The target is elongation factor 1-beta from Archaea.

Target sequence: MARVIVTLKVMPSDPSVDLDKISKEAEKIISDFEGTIMENTKQPIGFGLVALHIKFNMDENKGSTDPIEDLIKQAEGVESVEVIAISRAFG

Starting minibinder sequence: SRSIDEVLRKPEGPPSGEEAEEALRIWARVLIRLARESGKSLEEIGRRWRRPVLEDIREKDYSEEELERYRRLMREMARVVREEARRQGQ

All structures and binding effects described here are predictions, not measurements, and may be mistaken.

## Candidate 1

R2E/E19F/E22Y/W49I changes four positions in the starting binder. R2 hydrogen-bonds to target S16, E19 and E22 form salt bridges with target K9, and W49 rests against target F47. Introducing these substitutions sharply lowers the predicted affinity, and no reliable binding mode emerges. Removing both acidic partners of K9 may contribute, but the four effects cannot be separated.

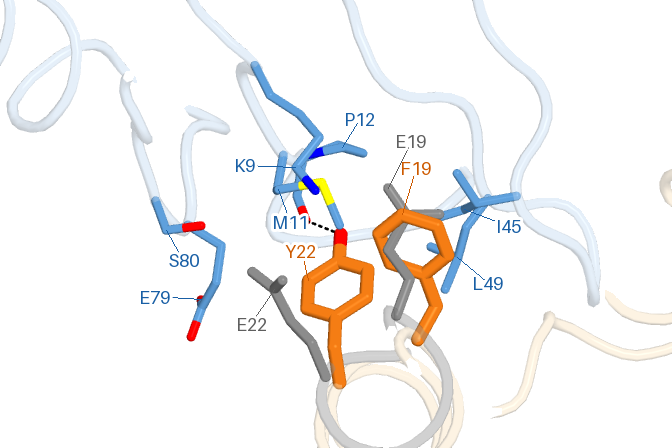
E22Y and E19F near target K9, M11, I45 and E79, with old side chains in gray, new ones in orange and target residues in blue. The close-ups each come from a single predicted structure, whose polar contacts are dashed; only those that persist from model to model count as bonds in the text.

## Candidate 2

In R2L/R9Y/G13Y/V30H, binder R2 starts out hydrogen-bonded to target S16, R9 to the backbone of target P15, and the G13 backbone to that of target F47. Binder V30, in helix 2, touches target D14. The predicted verdict is reduced binding. The binder cannot be placed with confidence, possibly because the arginine hydrogen bonds are forfeited or tyrosine fits poorly in place of glycine.

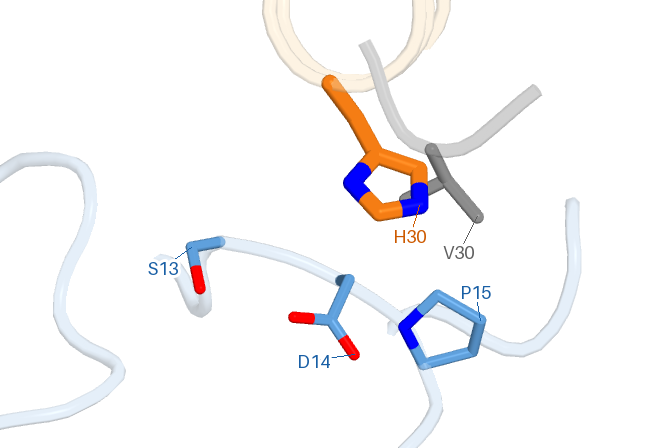
V30H beside target S13, D14 and P15.

## Candidate 3

P11M/G13A/P15I/V30Y replaces three binder loop residues that meet target F47, along with V30 beside target D14. Binder P15 also covers target I45 and G46. The computed consequence is greatly weakened binding, with no dependable docked structure. Proline and glycine strongly influence backbone shape, so the loop may be distorted, although no single substitution is isolated.

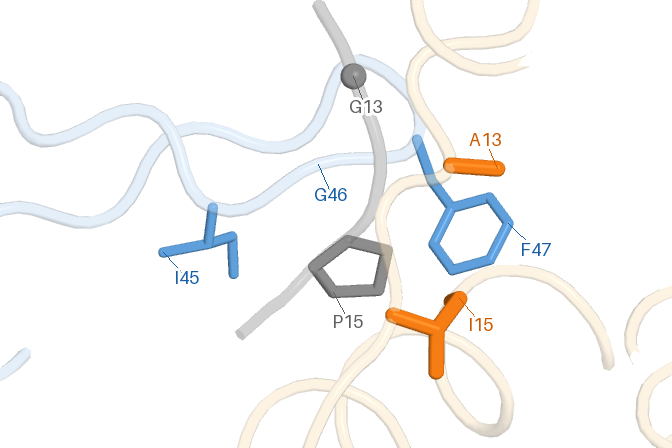
P15I and G13A beside target I45, G46 and F47.

## Candidate 4

P15L alone replaces the binder proline lying against target I45, G46 and F47. The variant's predicted engagement with the target fades markedly, and its position becomes uncertain. Leucine is also hydrophobic, which suggests that in this sequence the proline ring matters for loop shape or fit.

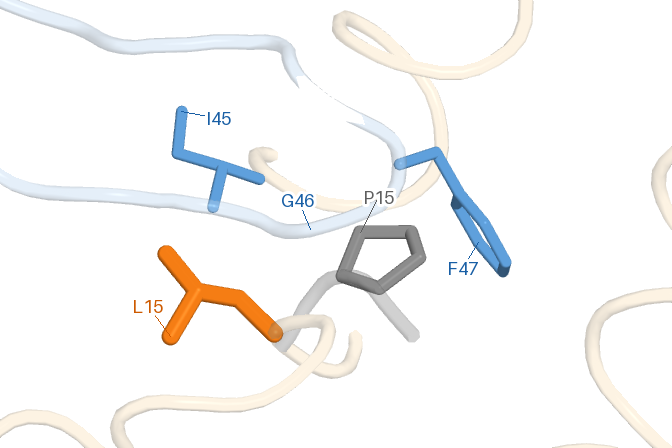
P15L with target I45, G46 and F47.

## Candidate 5

R2N/R9N/I26M/Y70L alters the binder arginines that bond to target S16 and P15, and Y70, which borders target F47. It also replaces I26, seated among target M11, S13, L49 and E79. The prediction flags a possible large affinity loss. No trustworthy complex is available to locate the cause, though shorter polar residues and altered hydrophobic shapes could both contribute.

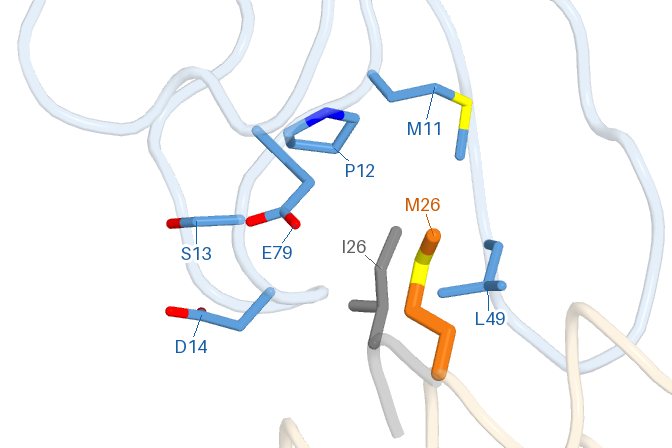
I26M among target M11, S13, L49 and E79.

## Candidate 6

P11S/E22R/I26E/L73A changes binder P11 and L73, both touching target F47, as well as E22, paired with target K9, and I26, against target M11 and L49. This variant is predicted to be a severely impaired binder, without a well-defined placement. Charge is a plausible factor, since arginine would face K9 and glutamate would enter a partly hydrophobic patch near target E79.

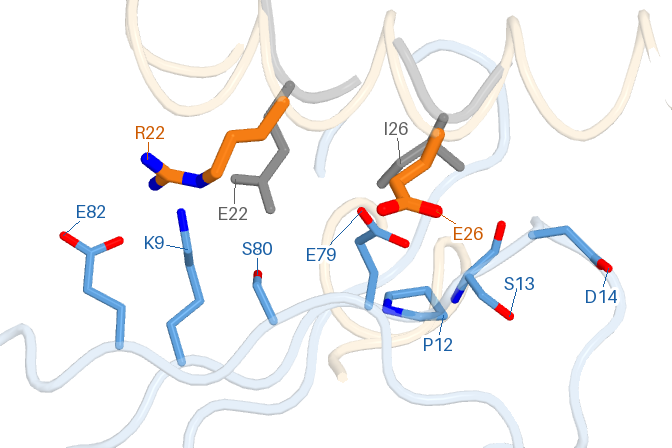
I26E and E22R near target K9, E79 and E82, with the variant laid onto the earlier design's pose.

## Candidate 7

E12M replaces a binder loop glutamate that only grazes target P44, G46, F47 and G48. Introducing it keeps the predicted affinity about the same. Methionine makes only marginal contact with F47 and G48, which probably explains the small effect. The starting design remains the parent sequence.

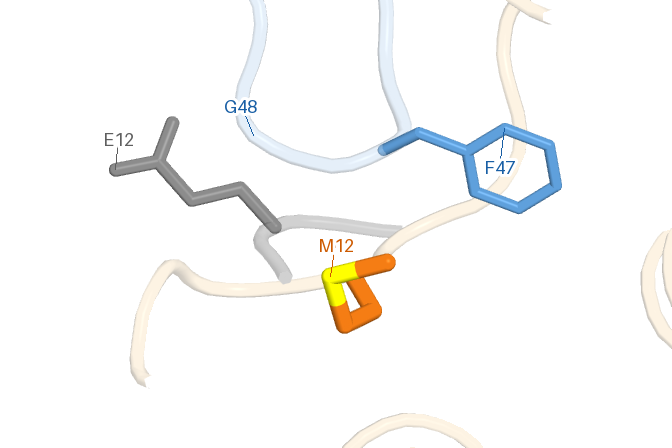
E12M near target F47 and G48, with the old binder laid onto the new pose.

## Candidate 8

V7L/E12M/E19Y/E22D combines the previous substitution with three others. Binder V7, in helix 1, skims target P15. Binder E19 and E22 both pair with target K9, with E19 also touching target I45, and E22 touching target M11 and hydrogen-bonding to target S80. The predicted verdict is improved binding, and this becomes the parent sequence.

L7 now reaches target P15 and S16, and M12 settles against F47. Y19 lies along target K9, Q43 and I45 and hydrogen-bonds to target H53. D22 keeps the K9 salt bridge and M11 contact, but loses the S80 bond and sits near the like-charged target E82. Broader packing with a retained ion pair probably accounts for the gain, which cannot be assigned to one substitution.

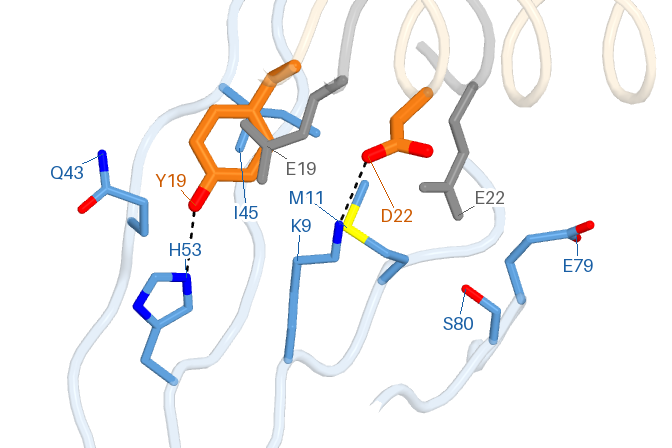
E19Y and E22D with target K9, M11, Q43, I45 and H53.

## Candidate 9

P11S replaces a binder proline whose backbone hydrogen-bonds to that of target G48. The computed consequence is preserved binding, and the parent sequence is retained. Serine keeps that bond and adds others to the backbone of target I45, G46, F47 and L49, while binder Y19 and R29 lose packing with target Q43 and E79, respectively. These losses, or the cost of removing water from polar groups, may offset the new bonds.

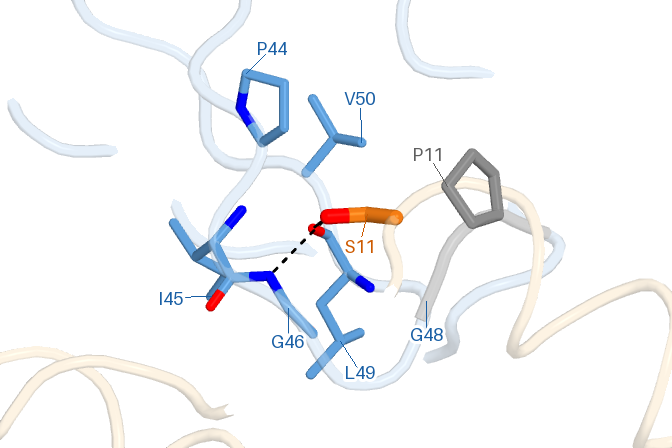
P11S beside target I45, G46, G48 and L49, with the old binder laid onto the new pose.

## Candidate 10

P15N puts a polar amide in place of the binder proline touching target F47. Predicted engagement with the target fades substantially. Asparagine finds no lasting contact and the binder shifts. Binder A23 gains target I45, but L7 leaves target P15, and P11 and G13 lose their backbone bonds to target G48 and F47. A polar side chain appears ill suited to covering the phenyl ring.

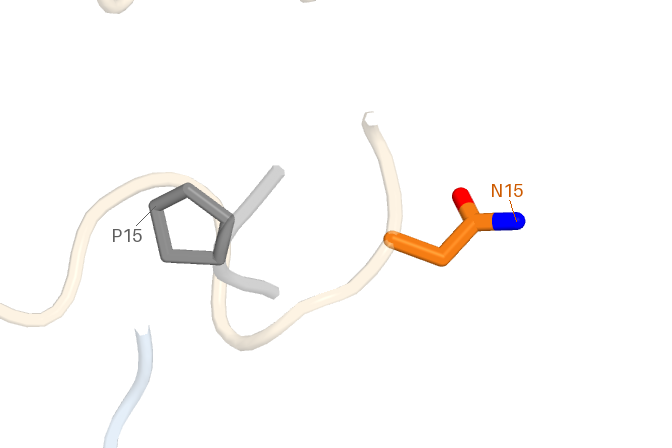
P15N, with the old binder laid onto the new pose and no target residue close enough to be drawn.

## Candidate 11

A23Y enlarges a residue in binder helix 2 that lightly brushes target I45, G46, F47 and L49. A possible large loss of predicted affinity is flagged, and no convincing complex forms. The alanine's sparse contacts probably reflect a tight space with no room for an aromatic ring.

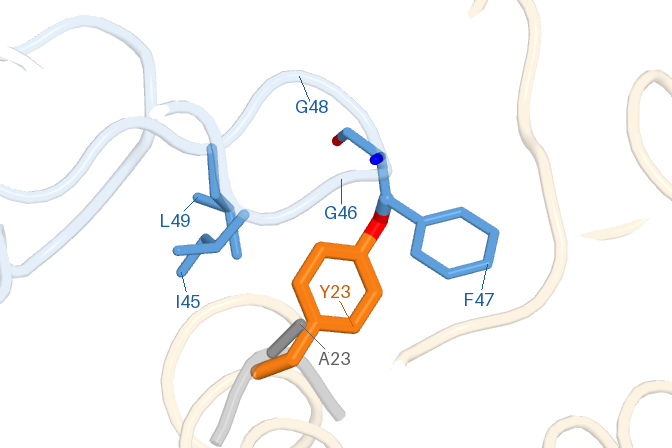
A23Y facing target I45, G46, F47, G48 and L49.

## Candidate 12

In L7Y/P15V/S16R/V53L, binder L7 initially touches target P15 and S16, binder P15 and V53 flank target F47, and binder S16 grazes target I45. The variant is predicted to be an impaired binder. Y7 adds target D14, V15 and L53 still meet F47, and R16 makes only glancing contacts. Backbone bonds to target F47 and G48 pass from binder G13 and P11 to M12, and Y19 loses target Q43. These changes do not clearly explain the decline.

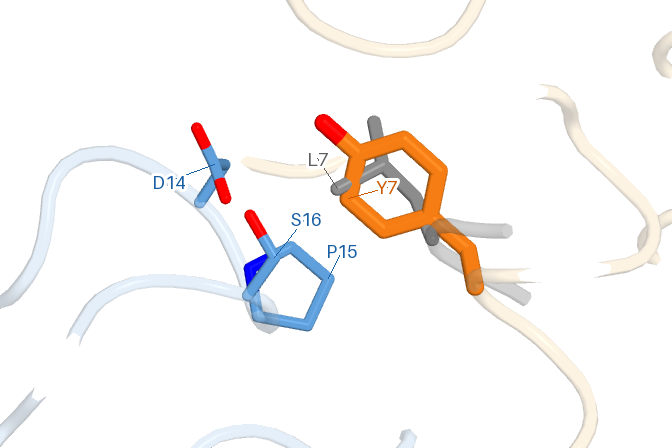
L7Y beside target D14, P15 and S16.

## Candidate 13

W27F replaces the helix 2 tryptophan, which touches target P15, F47 and L49 and hydrogen-bonds to the F47 backbone. Introducing it greatly lowers the predicted affinity. Phenylalanine retains only the packing with F47. Binder A23 gains contact with F47, but L7, R29 and Y70 lose packing with target P15, E79 and F47, respectively. The indole's breadth and its NH donor probably both matter.

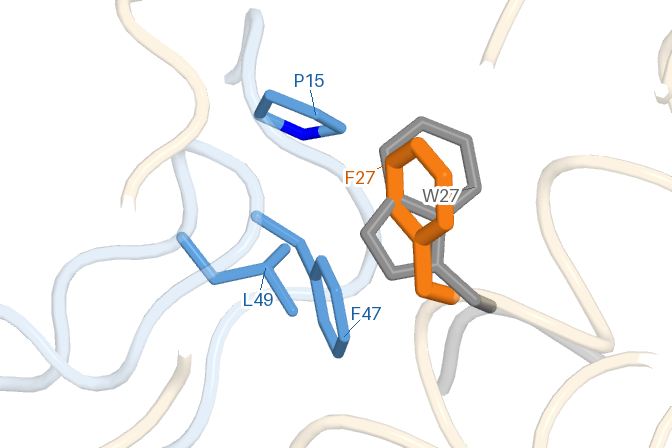
W27F with target P15, F47 and L49.

## Candidate 14

K10L/P15I/Y19P/D22E changes binder K10, against target P15, and binder P15, against target F47. It also replaces Y19, which spans target K9, Q43, I45 and H53, and D22, paired with K9. The predicted verdict is much reduced binding. L10 adds target S16 and E22 keeps the salt bridge, but I15 has no stable contact and P19 touches only F47. Losing the tyrosine's contacts and the packing at position 15 plausibly contributes.

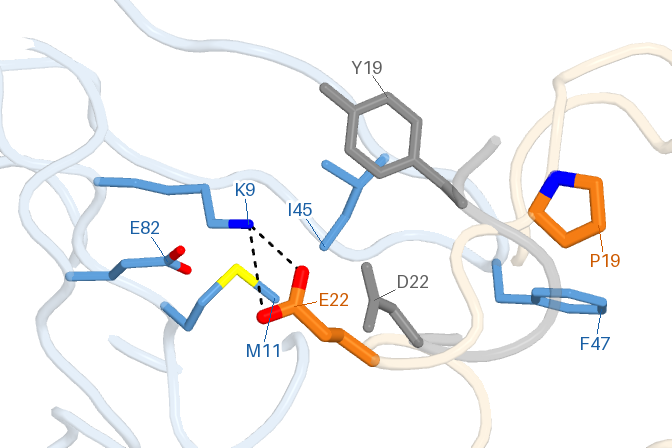
Y19P and D22E near target K9, M11, I45 and F47, with the old binder laid onto the new pose.

## Candidate 15

P52A replaces a proline in binder helix 3 that has no persistent contact with the target. The computed consequence is strengthened binding, and the substitution joins the parent sequence. Alanine does not contact the target either, so contacts cannot explain the gain. It may regularize the helix that presents binder W49 and V53 to target F47.

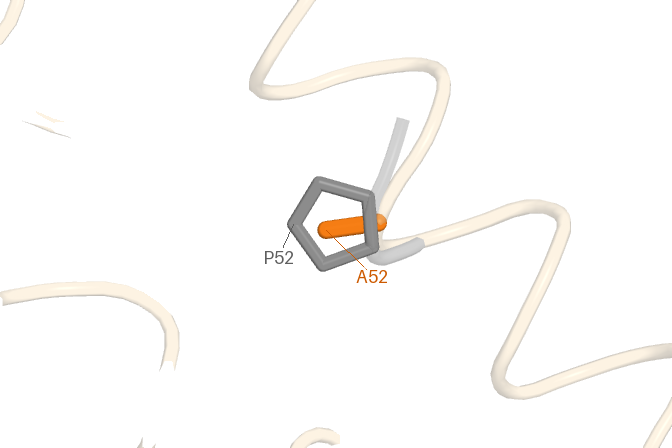
P52A, with no target residue close enough to be drawn.

## Candidate 16

R2V/M12T/S16G/L24V shortens four binder side chains. R2 touches target S16, M12 and L24 touch target F47, and binder S16 brushes target I45. Predicted engagement with the target drops steeply. V2 and G16 roughly keep the earlier contacts, but T12 only skims F47, V24 no longer holds it, and binder Y19 loses target Q43. Thinner coverage of F47 is a likely contributor.

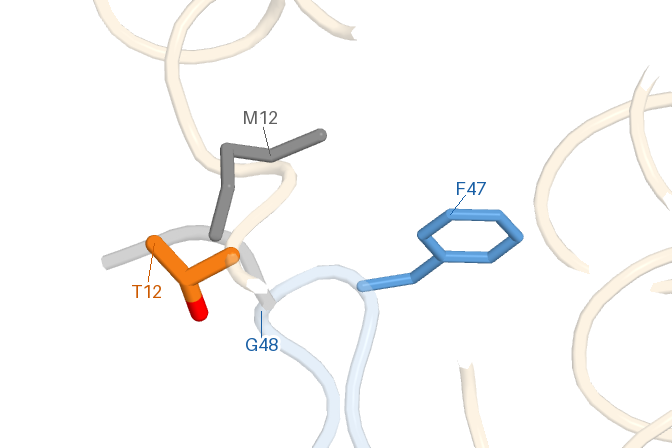
M12T near target F47 and G48.

## Candidate 17

D22Y replaces the binder aspartate that pairs with target K9 and touches target M11. The prediction flags probably no change in affinity, and the parent sequence stands. Tyrosine gives up the salt bridge but lies against target M11, L49 and E79 and hydrogen-bonds to the target P12 backbone. Elsewhere, binder Y19 trades target Q43 and its H53 bond for M11, and L24 leaves target F47. New packing seems to balance the losses, so an acid is not essential here.

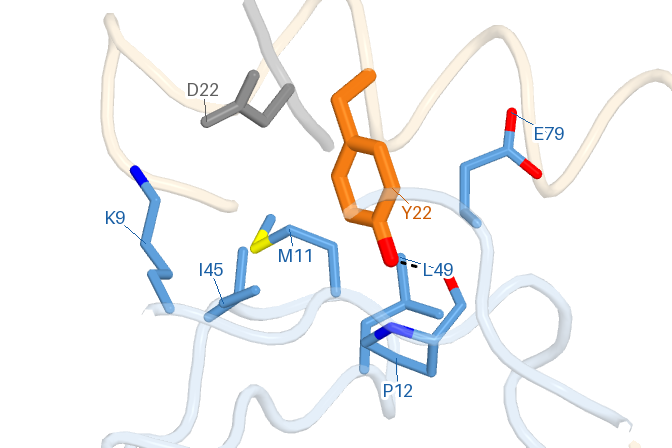
D22Y among target K9, M11, P12, L49 and E79.

## Candidate 18

P15L, the substitution from candidate 4, is made in the current parent sequence, where the proline touches target F47. The variant is predicted to be an improved binder and is carried forward. Leucine keeps the F47 contact, binder M12 forms backbone bonds to target F47 and G48, and L7 gains target D14. The binder's G13 bond to F47, Y19 contact with target Q43 and R33 salt bridge to D14 are lost.

The contrast with candidate 4 shows a dependence on the surrounding sequence. The substitutions adopted since then may support a loop arrangement that accommodates leucine. The M12 bonds alone cannot explain the gain, because they also appear in candidates 12 and 14.

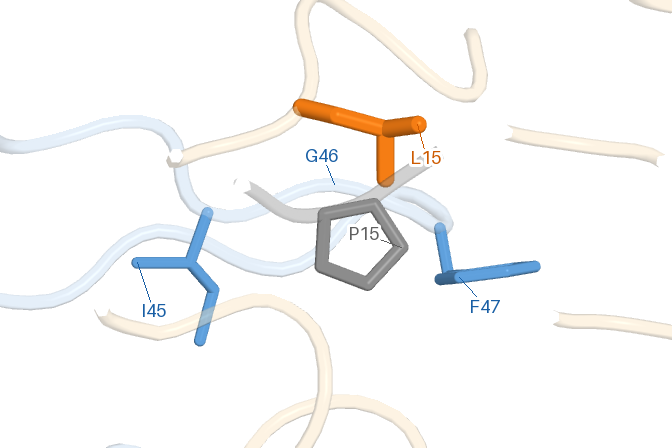
P15L beside target I45, G46 and F47.

## Candidate 19

R2Q/M12W/L15M/V53M changes binder R2, hydrogen-bonded to target S16, and three residues around target F47. Of these, M12 also bonds to the backbone of F47 and G48. Introducing the set sharply lowers the predicted affinity. Q2 keeps its hydrogen bond and M15 and M53 still touch F47, but W12 has no sustained contact. Binder P14, S16 and Y70 also lose bonds to the backbone of target G46, I45 and F47, respectively. The bulky tryptophan may displace the loop, though it is not tested alone.

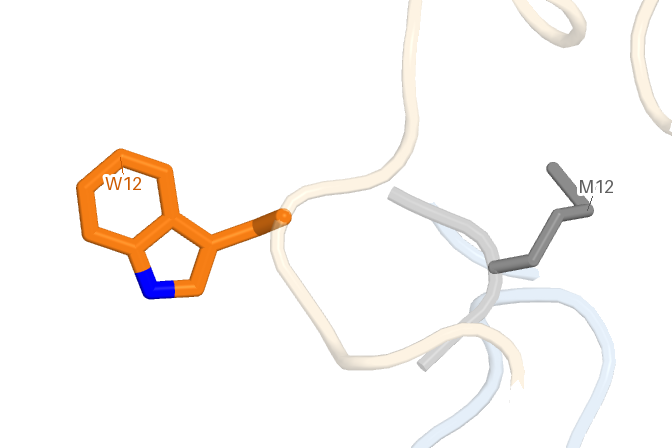
M12W, with the old binder laid onto the new pose and no target residue close enough to be drawn.

## Final design and target preferences

The best design is candidate 18, carrying V7L/E12M/P15L/E19Y/E22D/P52A. It is predicted to bind far better than the starting design, with a confidently modelled interface.

Final sequence: SRSIDELLRKPMGPLSGEYAEDALRIWARVLIRLARESGKSLEEIGRRWRRAVLEDIREKDYSEEELERYRRLMREMARVVREEARRQGQ

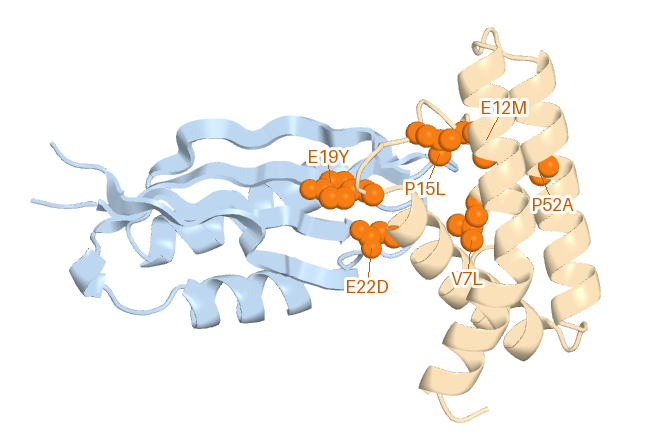
The final complex, with the target in pale blue, the binder in pale orange and side chains that differ from the start as orange spheres.

The predictions favor a hydrophobic enclosure for target F47, formed by binder M12, L15, L24, W27, W49, V53, Y70, L73 and M74. Position 27 favors tryptophan, which also bonds to the F47 backbone. The binder loop pairs with the backbone of target I45 to G48 through positions 12, 14 and 16. Position 15 favors a nonpolar residue, with leucine preferred to proline only in the later sequence. Alanine suits both the close-fitting position 23 and position 52 in helix 3.

Around this core, the best design uses tyrosine at 19 against target K9, I45 and H53, isoleucine at 26 against target M11 and L49, and leucine at 7 against target D14 and P15, although none is tested alone. Position 22 accepts either an aspartate paired with K9 or a tyrosine covering M11 and L49. Binder arginines 2 and 29 meet target S16 and E79.

The predictions disfavor a bulky ring at 23, phenylalanine at 27 and asparagine at 15. Less directly, they argue against shrinking the side chains around F47 or disturbing the loop's backbone pairing.